Researcher: The target is a colicin E3/pyocin S6 family cytotoxin: MAAVSVAAASGMVKDSSLSKMNGRDVYKEKNGYLFALDTQHGRFEMVNPKNGRHLGEFDFDFNKTKPADKNGSHDLKVR

The starting antibody Fv, numbered sequentially along each chain, is: VH: EVQLVESGGGLVQPGGSLRLSCAASGYTSDNYIMNWVRQAPGKGLEWMGWIDTDDSTTIYADSVKGRFTFSLDTSKSTAYLQMNSLRAEDTAVYYCAREGYDTHFDYWGQGTLVTVSS VL: DIQMTQSPSSLSASVGDRVTITCKASQNIMILLAWYQQKPGKAPKALIYSADSLESGVPYRFSGSGSGTDFTLTISSLQPEDFATYYCQQHYTEPDTFGQGTKVEIK

Predicted structure:
Amino acid sequence: MAAVSVAAASGMVKDSSLSKMNGRDVYKEKNGYLFALDTQHGRFEMVNPKNGRHLGEFDFDFNKTKPADKNGSHDLKVR
Amino acid sequence: EVQLVESGGGLVQPGGSLRLSCAASGYTSDNYIMNWVRQAPGKGLEWMGWIDTDDSTTIYADSVKGRFTFSLDTSKSTAYLQMNSLRAEDTAVYYCAREGYDTHFDYWGQGTLVTVSS
Amino acid sequence: DIQMTQSPSSLSASVGDRVTITCKASQNIMILLAWYQQKPGKAPKALIYSADSLESGVPYRFSGSGSGTDFTLTISSLQPEDFATYYCQQHYTEPDTFGQGTKVEIK
């Protein structure tokens, strides 16, 4: 199933500016939290919109599958 | 280690003003979100808003908007809470608290008591 | 605004007991829930962030679980130093809101 279909069904919208800035698909949910698509593993990386820090990895059913990676490797540029 | 120390609490009459300080030490990084939280005697915790130490952006809870102002002196690693038009219901212990990785509050000061009474 | 409802409001327990405290959000907050411990006259102390992540220096007998609207803090074997008031907090949307607290007392 395409990540675009999952994002749309969940009420998320692709953020073109953040996607371009980070070189990957970034979706924004209604309160501003970010979900970056991990196409290699078919998952989302949730990110804090205020500081760009990784908050955890989620499957396409939005179950948390891994805790936050605090080493910065999954952080996003948000400004 | 990170430490937050509030000061400036005391007794003030209704309608008065008071400025609280939150001095931060032990930080190795420059930017964080500083939150203010208060607790009326015998009551739970009430979020009051935050200030971003990077660009001084502020957000206020409705209960204090217009009467309270957050500010910074980054040269002293200190955040300020200016309280104006104080009311009896503002009587509380006032805490500053730093946002952690996921926007929860990982470090709290010990609080400073503000008493508003005639 | 998101309402946070804790249960129970208070409980009495013995050292060694398993204690469970629940927190219910009035709407979906995903995993953006923290747990704090507060002892009389002291500031709150963070225990759990992101619903289930243990804060550094917090004993392993504390654990959190849940997502969406229903969350649980568990103390697997209550110790004398665990008698305190516990608060949950949502930080998904502003204003941040706290549960009303759960006081854990020694029996």

Modeller: All structures and binding outcomes here are predictions from a modelled interface, not measurements.

Researcher: What does VL S50→D do in CDR-L2?

Modeller: The variant ranks lower than the starting design, our baseline. VL S50 makes a backbone hydrogen bond to target K64, but with aspartate the complex cannot be placed reliably. A nearby lysine evidently does not guarantee that an acid will fit.

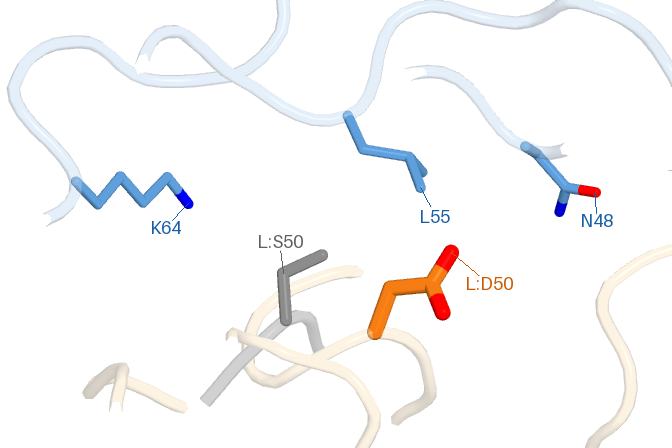
VL S50→D near target N48, L55 and K64, with the old side chain gray, the new one orange and target residues blue. Throughout, dashed lines are the polar contacts of just the one model drawn; the text follows the consensus of the predictions, so the two can differ.

Researcher: And VL S50→G?

Modeller: It ranks about level, so serine stays. The hydrogen bond to target K64 fades to a glancing contact, and VL M30 loses its packing against target Y33. Neither appears essential.

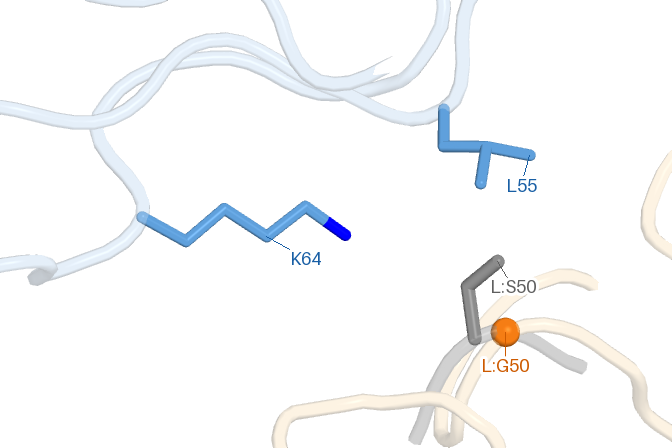
VL S50→G beside target L55 and K64.

Researcher: How about VL L32→I in CDR-L1 with VL Y92→H in CDR-L3?

Modeller: That pair ranks lower. In the baseline, VL L32 rests against target Y33 and M46, while VL Y92 hydrogen-bonds to target E29 and N31 and lies against both and Y33. The variant has no dependable pose. Isoleucine branches closer to the backbone and histidine has less reach than tyrosine, so either could spoil the fit.

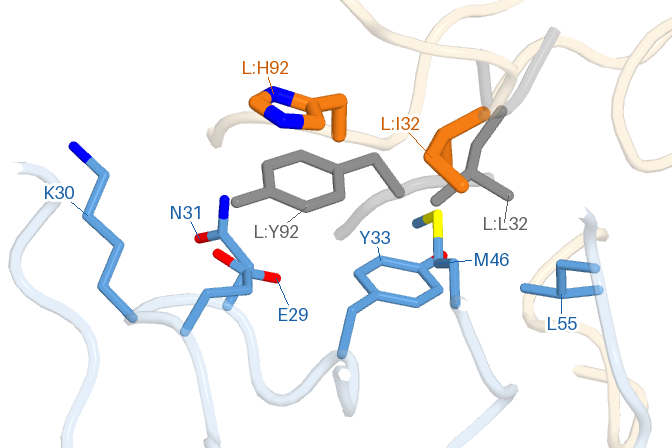
VL L32→I and Y92→H with target E29, N31, Y33 and M46.

Researcher: What happens with VL D52→Y in CDR-L2?

Modeller: It ranks below the baseline. The aspartate forms a salt bridge with target K64, which neutral tyrosine cannot do. The new binding arrangement is uncertain, but lost charge pairing is a plausible cause.

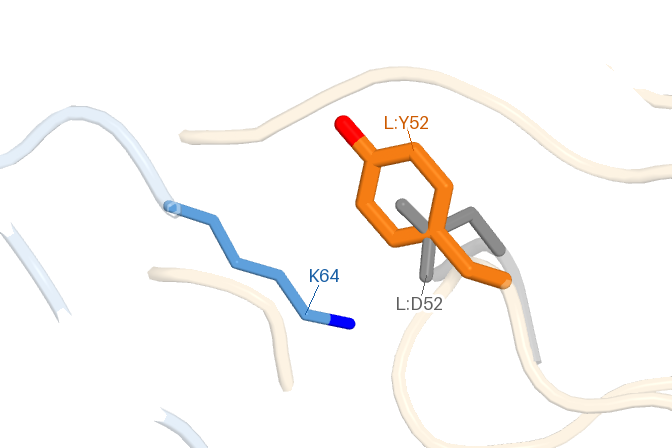
VL D52→Y beside target K64.

Researcher: And VH D102→S in CDR-H3 together with VL E94→N in CDR-L3?

Modeller: The ranking falls. VH D102 only brushes target N48 and L55, whereas VL E94 has a salt bridge to target K50. No reliable complex emerges. Removing two acids may be costly against a lysine-rich surface, though their effects cannot be separated.

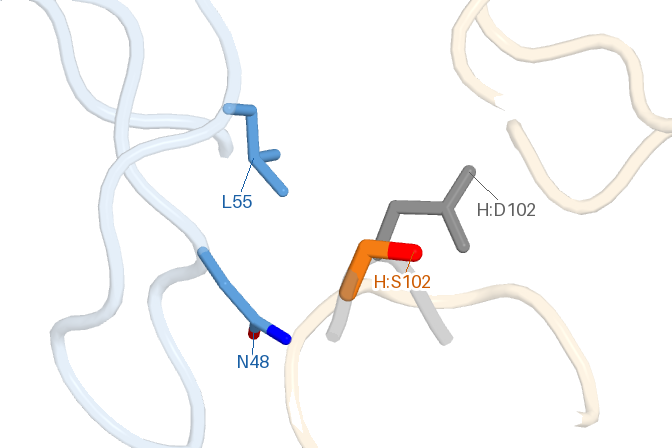
VH D102→S near target N48 and L55.

Researcher: What about VH Y101→D in CDR-H3?

Modeller: This variant ranks higher and becomes the baseline. The tyrosine lies against target R53 and K70 and hydrogen-bonds to the K70 backbone. Aspartate gives up K70 but stays against R53, adding a salt bridge to it and a backbone hydrogen bond with target N48. An acid appears to suit this arginine better than an aromatic ring does.

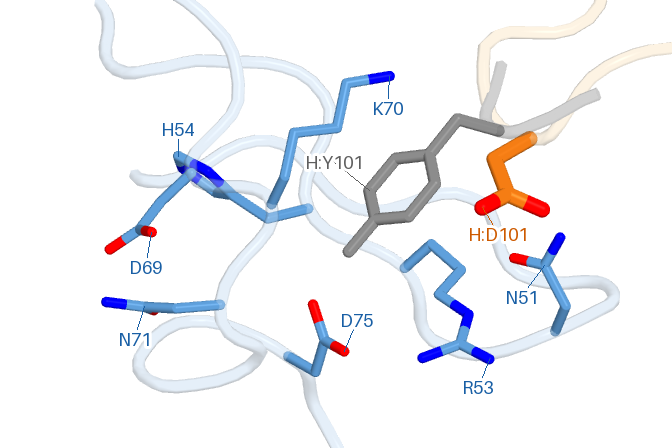
VH Y101→D among target N51, R53 and K70.

Researcher: On that baseline, how does VL S50→W fare?

Modeller: It ranks far lower. Serine's backbone hydrogen bond to target K64 gives way to a complex that cannot be modelled with confidence. Since glycine is tolerated, I suspect the large indole ring lacks room.

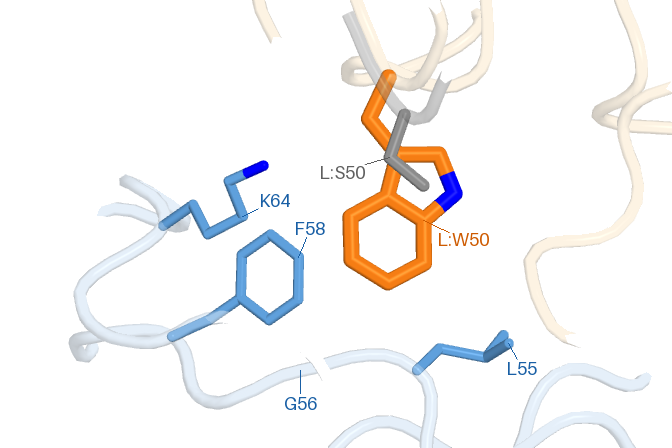
VL S50→W near target L55, F58 and K64.

Researcher: And VH D52→I in CDR-H2 with VL L32→I?

Modeller: Together they rank lower. Neither residue at VH 52 holds a consistent target contact, and VL I32 meets target Y33 and M46 just as leucine does. Elsewhere, VH I33 gains contact with target K50, VL I31 with target K64, and VL T93 hydrogen-bonds to target N31, while VL S53 loses its hydrogen bond to K64. These contacts do not explain the drop.

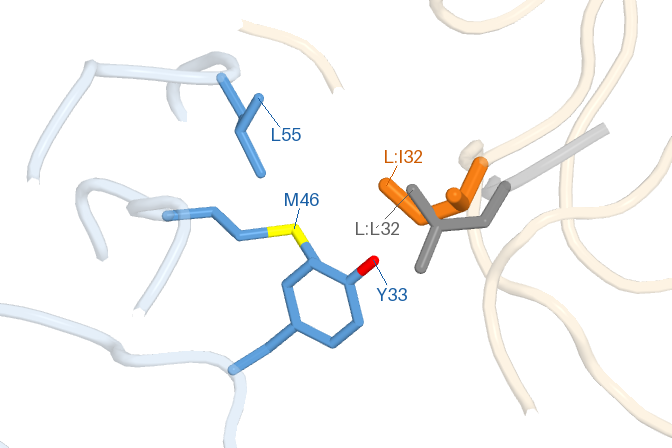
VL L32→I with target Y33, M46 and L55.

Researcher: What does VL D52→Y do now that VH D101 is present?

Modeller: Here it ranks far lower. Again the acid that pairs with target K64 is removed, and the pose becomes unreliable. Two backgrounds now point to the value of this aspartate.

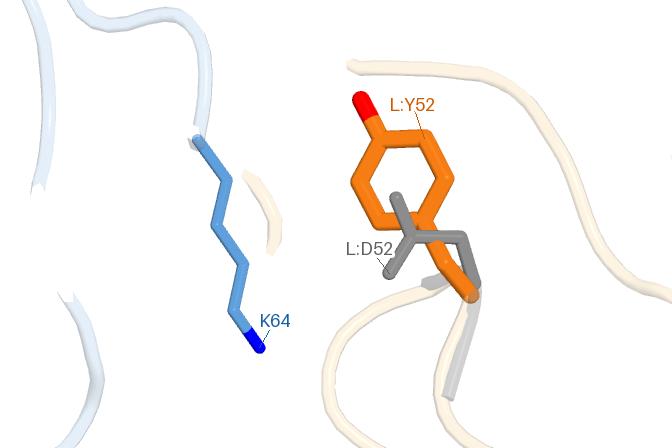
VL D52→Y next to target K64.

Researcher: How about VL I31→F in CDR-L1?

Modeller: The ranking hardly moves, and isoleucine stays. It contacts target F58, whereas phenylalanine also reaches target M46, L55 and K64. However, VL L32 loses M46, VL S53 loses its hydrogen bond to K64, and VH D54 loses its salt bridge to target R79. The gains and losses may cancel.

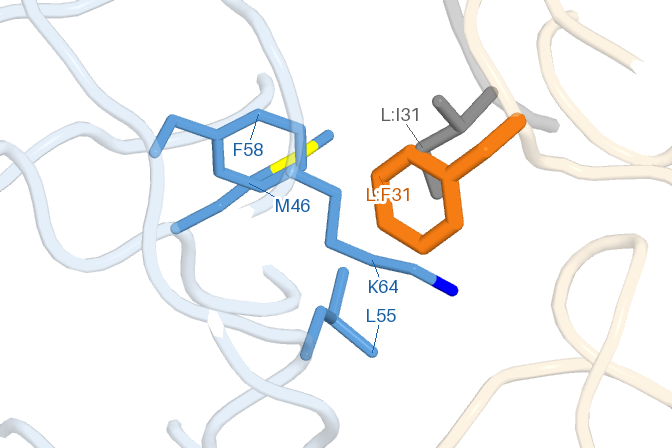
VL I31→F among target M46, L55, F58 and K64.

Researcher: And VH S29→F in CDR-H1 with VH D54→Y in CDR-H2?

Modeller: They rank about the same as the baseline and are not kept. VH 29 makes no lasting target contact with either side chain. VH 54 trades its salt bridge with target R79 for packing against that arginine, and VH I33 picks up target K50. It looks like an even exchange.

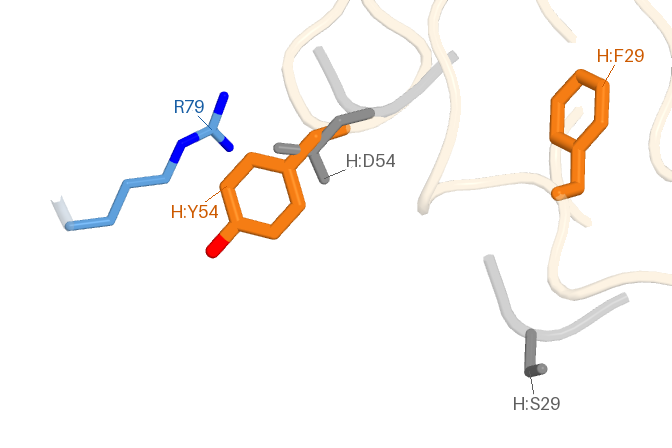
VH S29→F and D54→Y, with target R79.

Researcher: What if VH D54→Y comes with VL H91→S in CDR-L3?

Modeller: That ranks far higher, and both substitutions enter the baseline. VH Y54 again lies against target R79 in place of the salt bridge, and VL S91 keeps histidine's backbone hydrogen bond to target Y33. VH D102 gains a salt bridge to target K70, VH I33 contacts target K50, and VL T93 hydrogen-bonds to target N31, although VL S53 loses its bond to target K64. The smaller serine may let the loops settle closer, but neither substitution appears alone, so the credit belongs to the pair.

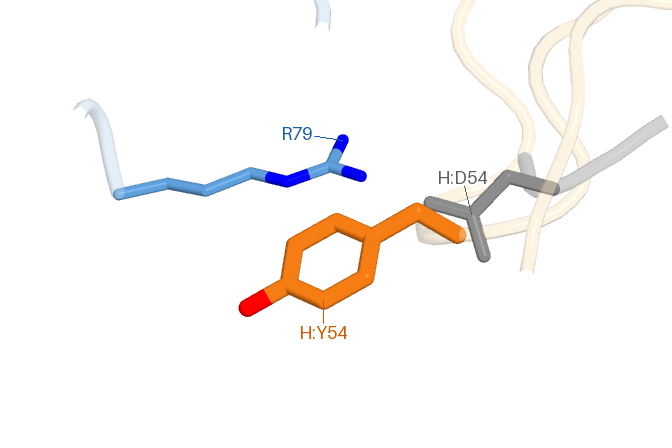
VH D54→Y beside target R79.

Researcher: From there, what about VH D52→I with VL I31→A?

Modeller: The rank is essentially unchanged, so the baseline stands. VH D52 now has a salt bridge to target R79, which isoleucine forfeits. VL A31 retains contact with target F58 and adds K64. VL S50 makes a backbone hydrogen bond to K64, and VL S67 hydrogen-bonds to target N63, perhaps offsetting the loss.

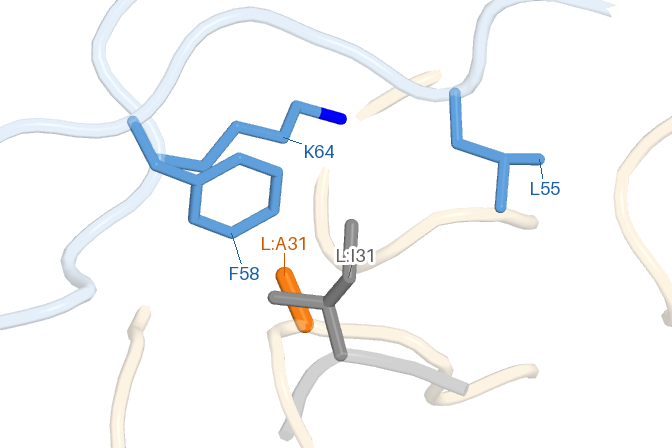
VL I31→A near target L55, F58 and K64.

Researcher: And VH Y54→N with VL S50→F?

Modeller: This combination ranks far lower. Asparagine loses tyrosine's hold on target R79, and VH I33 loses target K50. VL F50 lies against target L55 and A68, where serine only grazes K64. Bulk at VL 50 may again be unfavorable despite the new contacts, but the VH substitution could also be responsible.

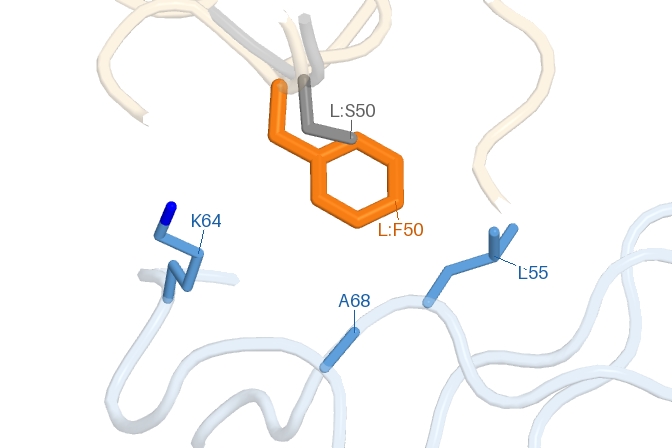
VL S50→F with target L55, K64 and A68.

Researcher: What does VL S53→E do in CDR-L2?

Modeller: It ranks on a par with the baseline and is not kept. Glutamate turns a marginal contact with target K64 into a salt bridge, and framework residue VL Y49 gains a hydrogen bond to target K70. K64 already pairs with VL D52, so a second acid may add little.

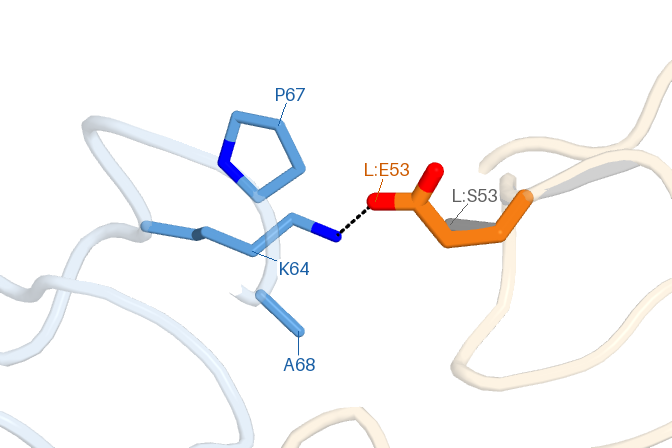
VL S53→E near target K64, P67 and A68.

Researcher: Which design comes out best overall?

Modeller: The one carrying VH Y101→D, VH D54→Y and VL H91→S. It ranks far higher than the start, with moderate confidence in its predicted interface: VH: EVQLVESGGGLVQPGGSLRLSCAASGYTSDNYIMNWVRQAPGKGLEWMGWIDTYDSTTIYADSVKGRFTFSLDTSKSTAYLQMNSLRAEDTAVYYCAREGDDTHFDYWGQGTLVTVSS VL: DIQMTQSPSSLSASVGDRVTITCKASQNIMILLAWYQQKPGKAPKALIYSADSLESGVPYRFSGSGSGTDFTLTISSLQPEDFATYYCQQSYTEPDTFGQGTKVEIK

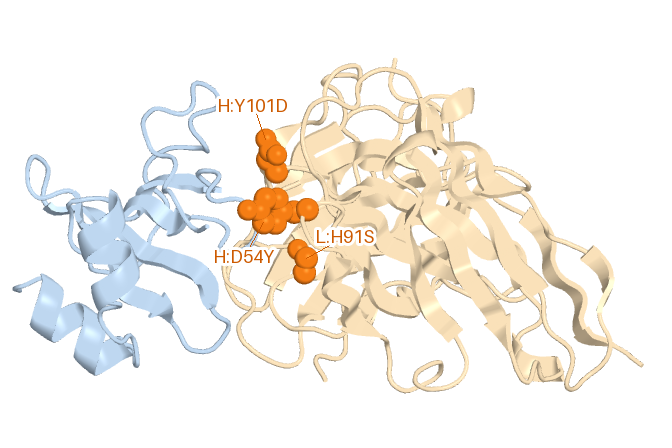
The final complex, with the target pale blue, the binder pale orange and the side chains that differ from the start as orange spheres.

Researcher: So what does this target want from a binder?

Modeller: The predictions favor acids facing its basic loops: VH D101 at target R53, VL D52 at K64, VH E99 and VL E94 at K50, and VH D102 at K70. Single substitutions support only the first two directly. Target R79 takes VH D52 and the ring of VH Y54, which is favored in combination with the small VL S91.

On the target's strands, they favor hydrophobic side chains: VL M30, I31 and L32 cover target F35, M46, F58 and Y33, with some latitude in size at VL 31. Alongside, VL Y92 hydrogen-bonds to target E29 and N31, and VL T93 to N31.

VL 50 is best kept small and uncharged. The predictions discourage tyrosine at VL 52 and, less certainly, isoleucine at VL 32 or removing the VH 102 and VL 94 acids together. Extra contacts alone do not ensure stronger predicted binding.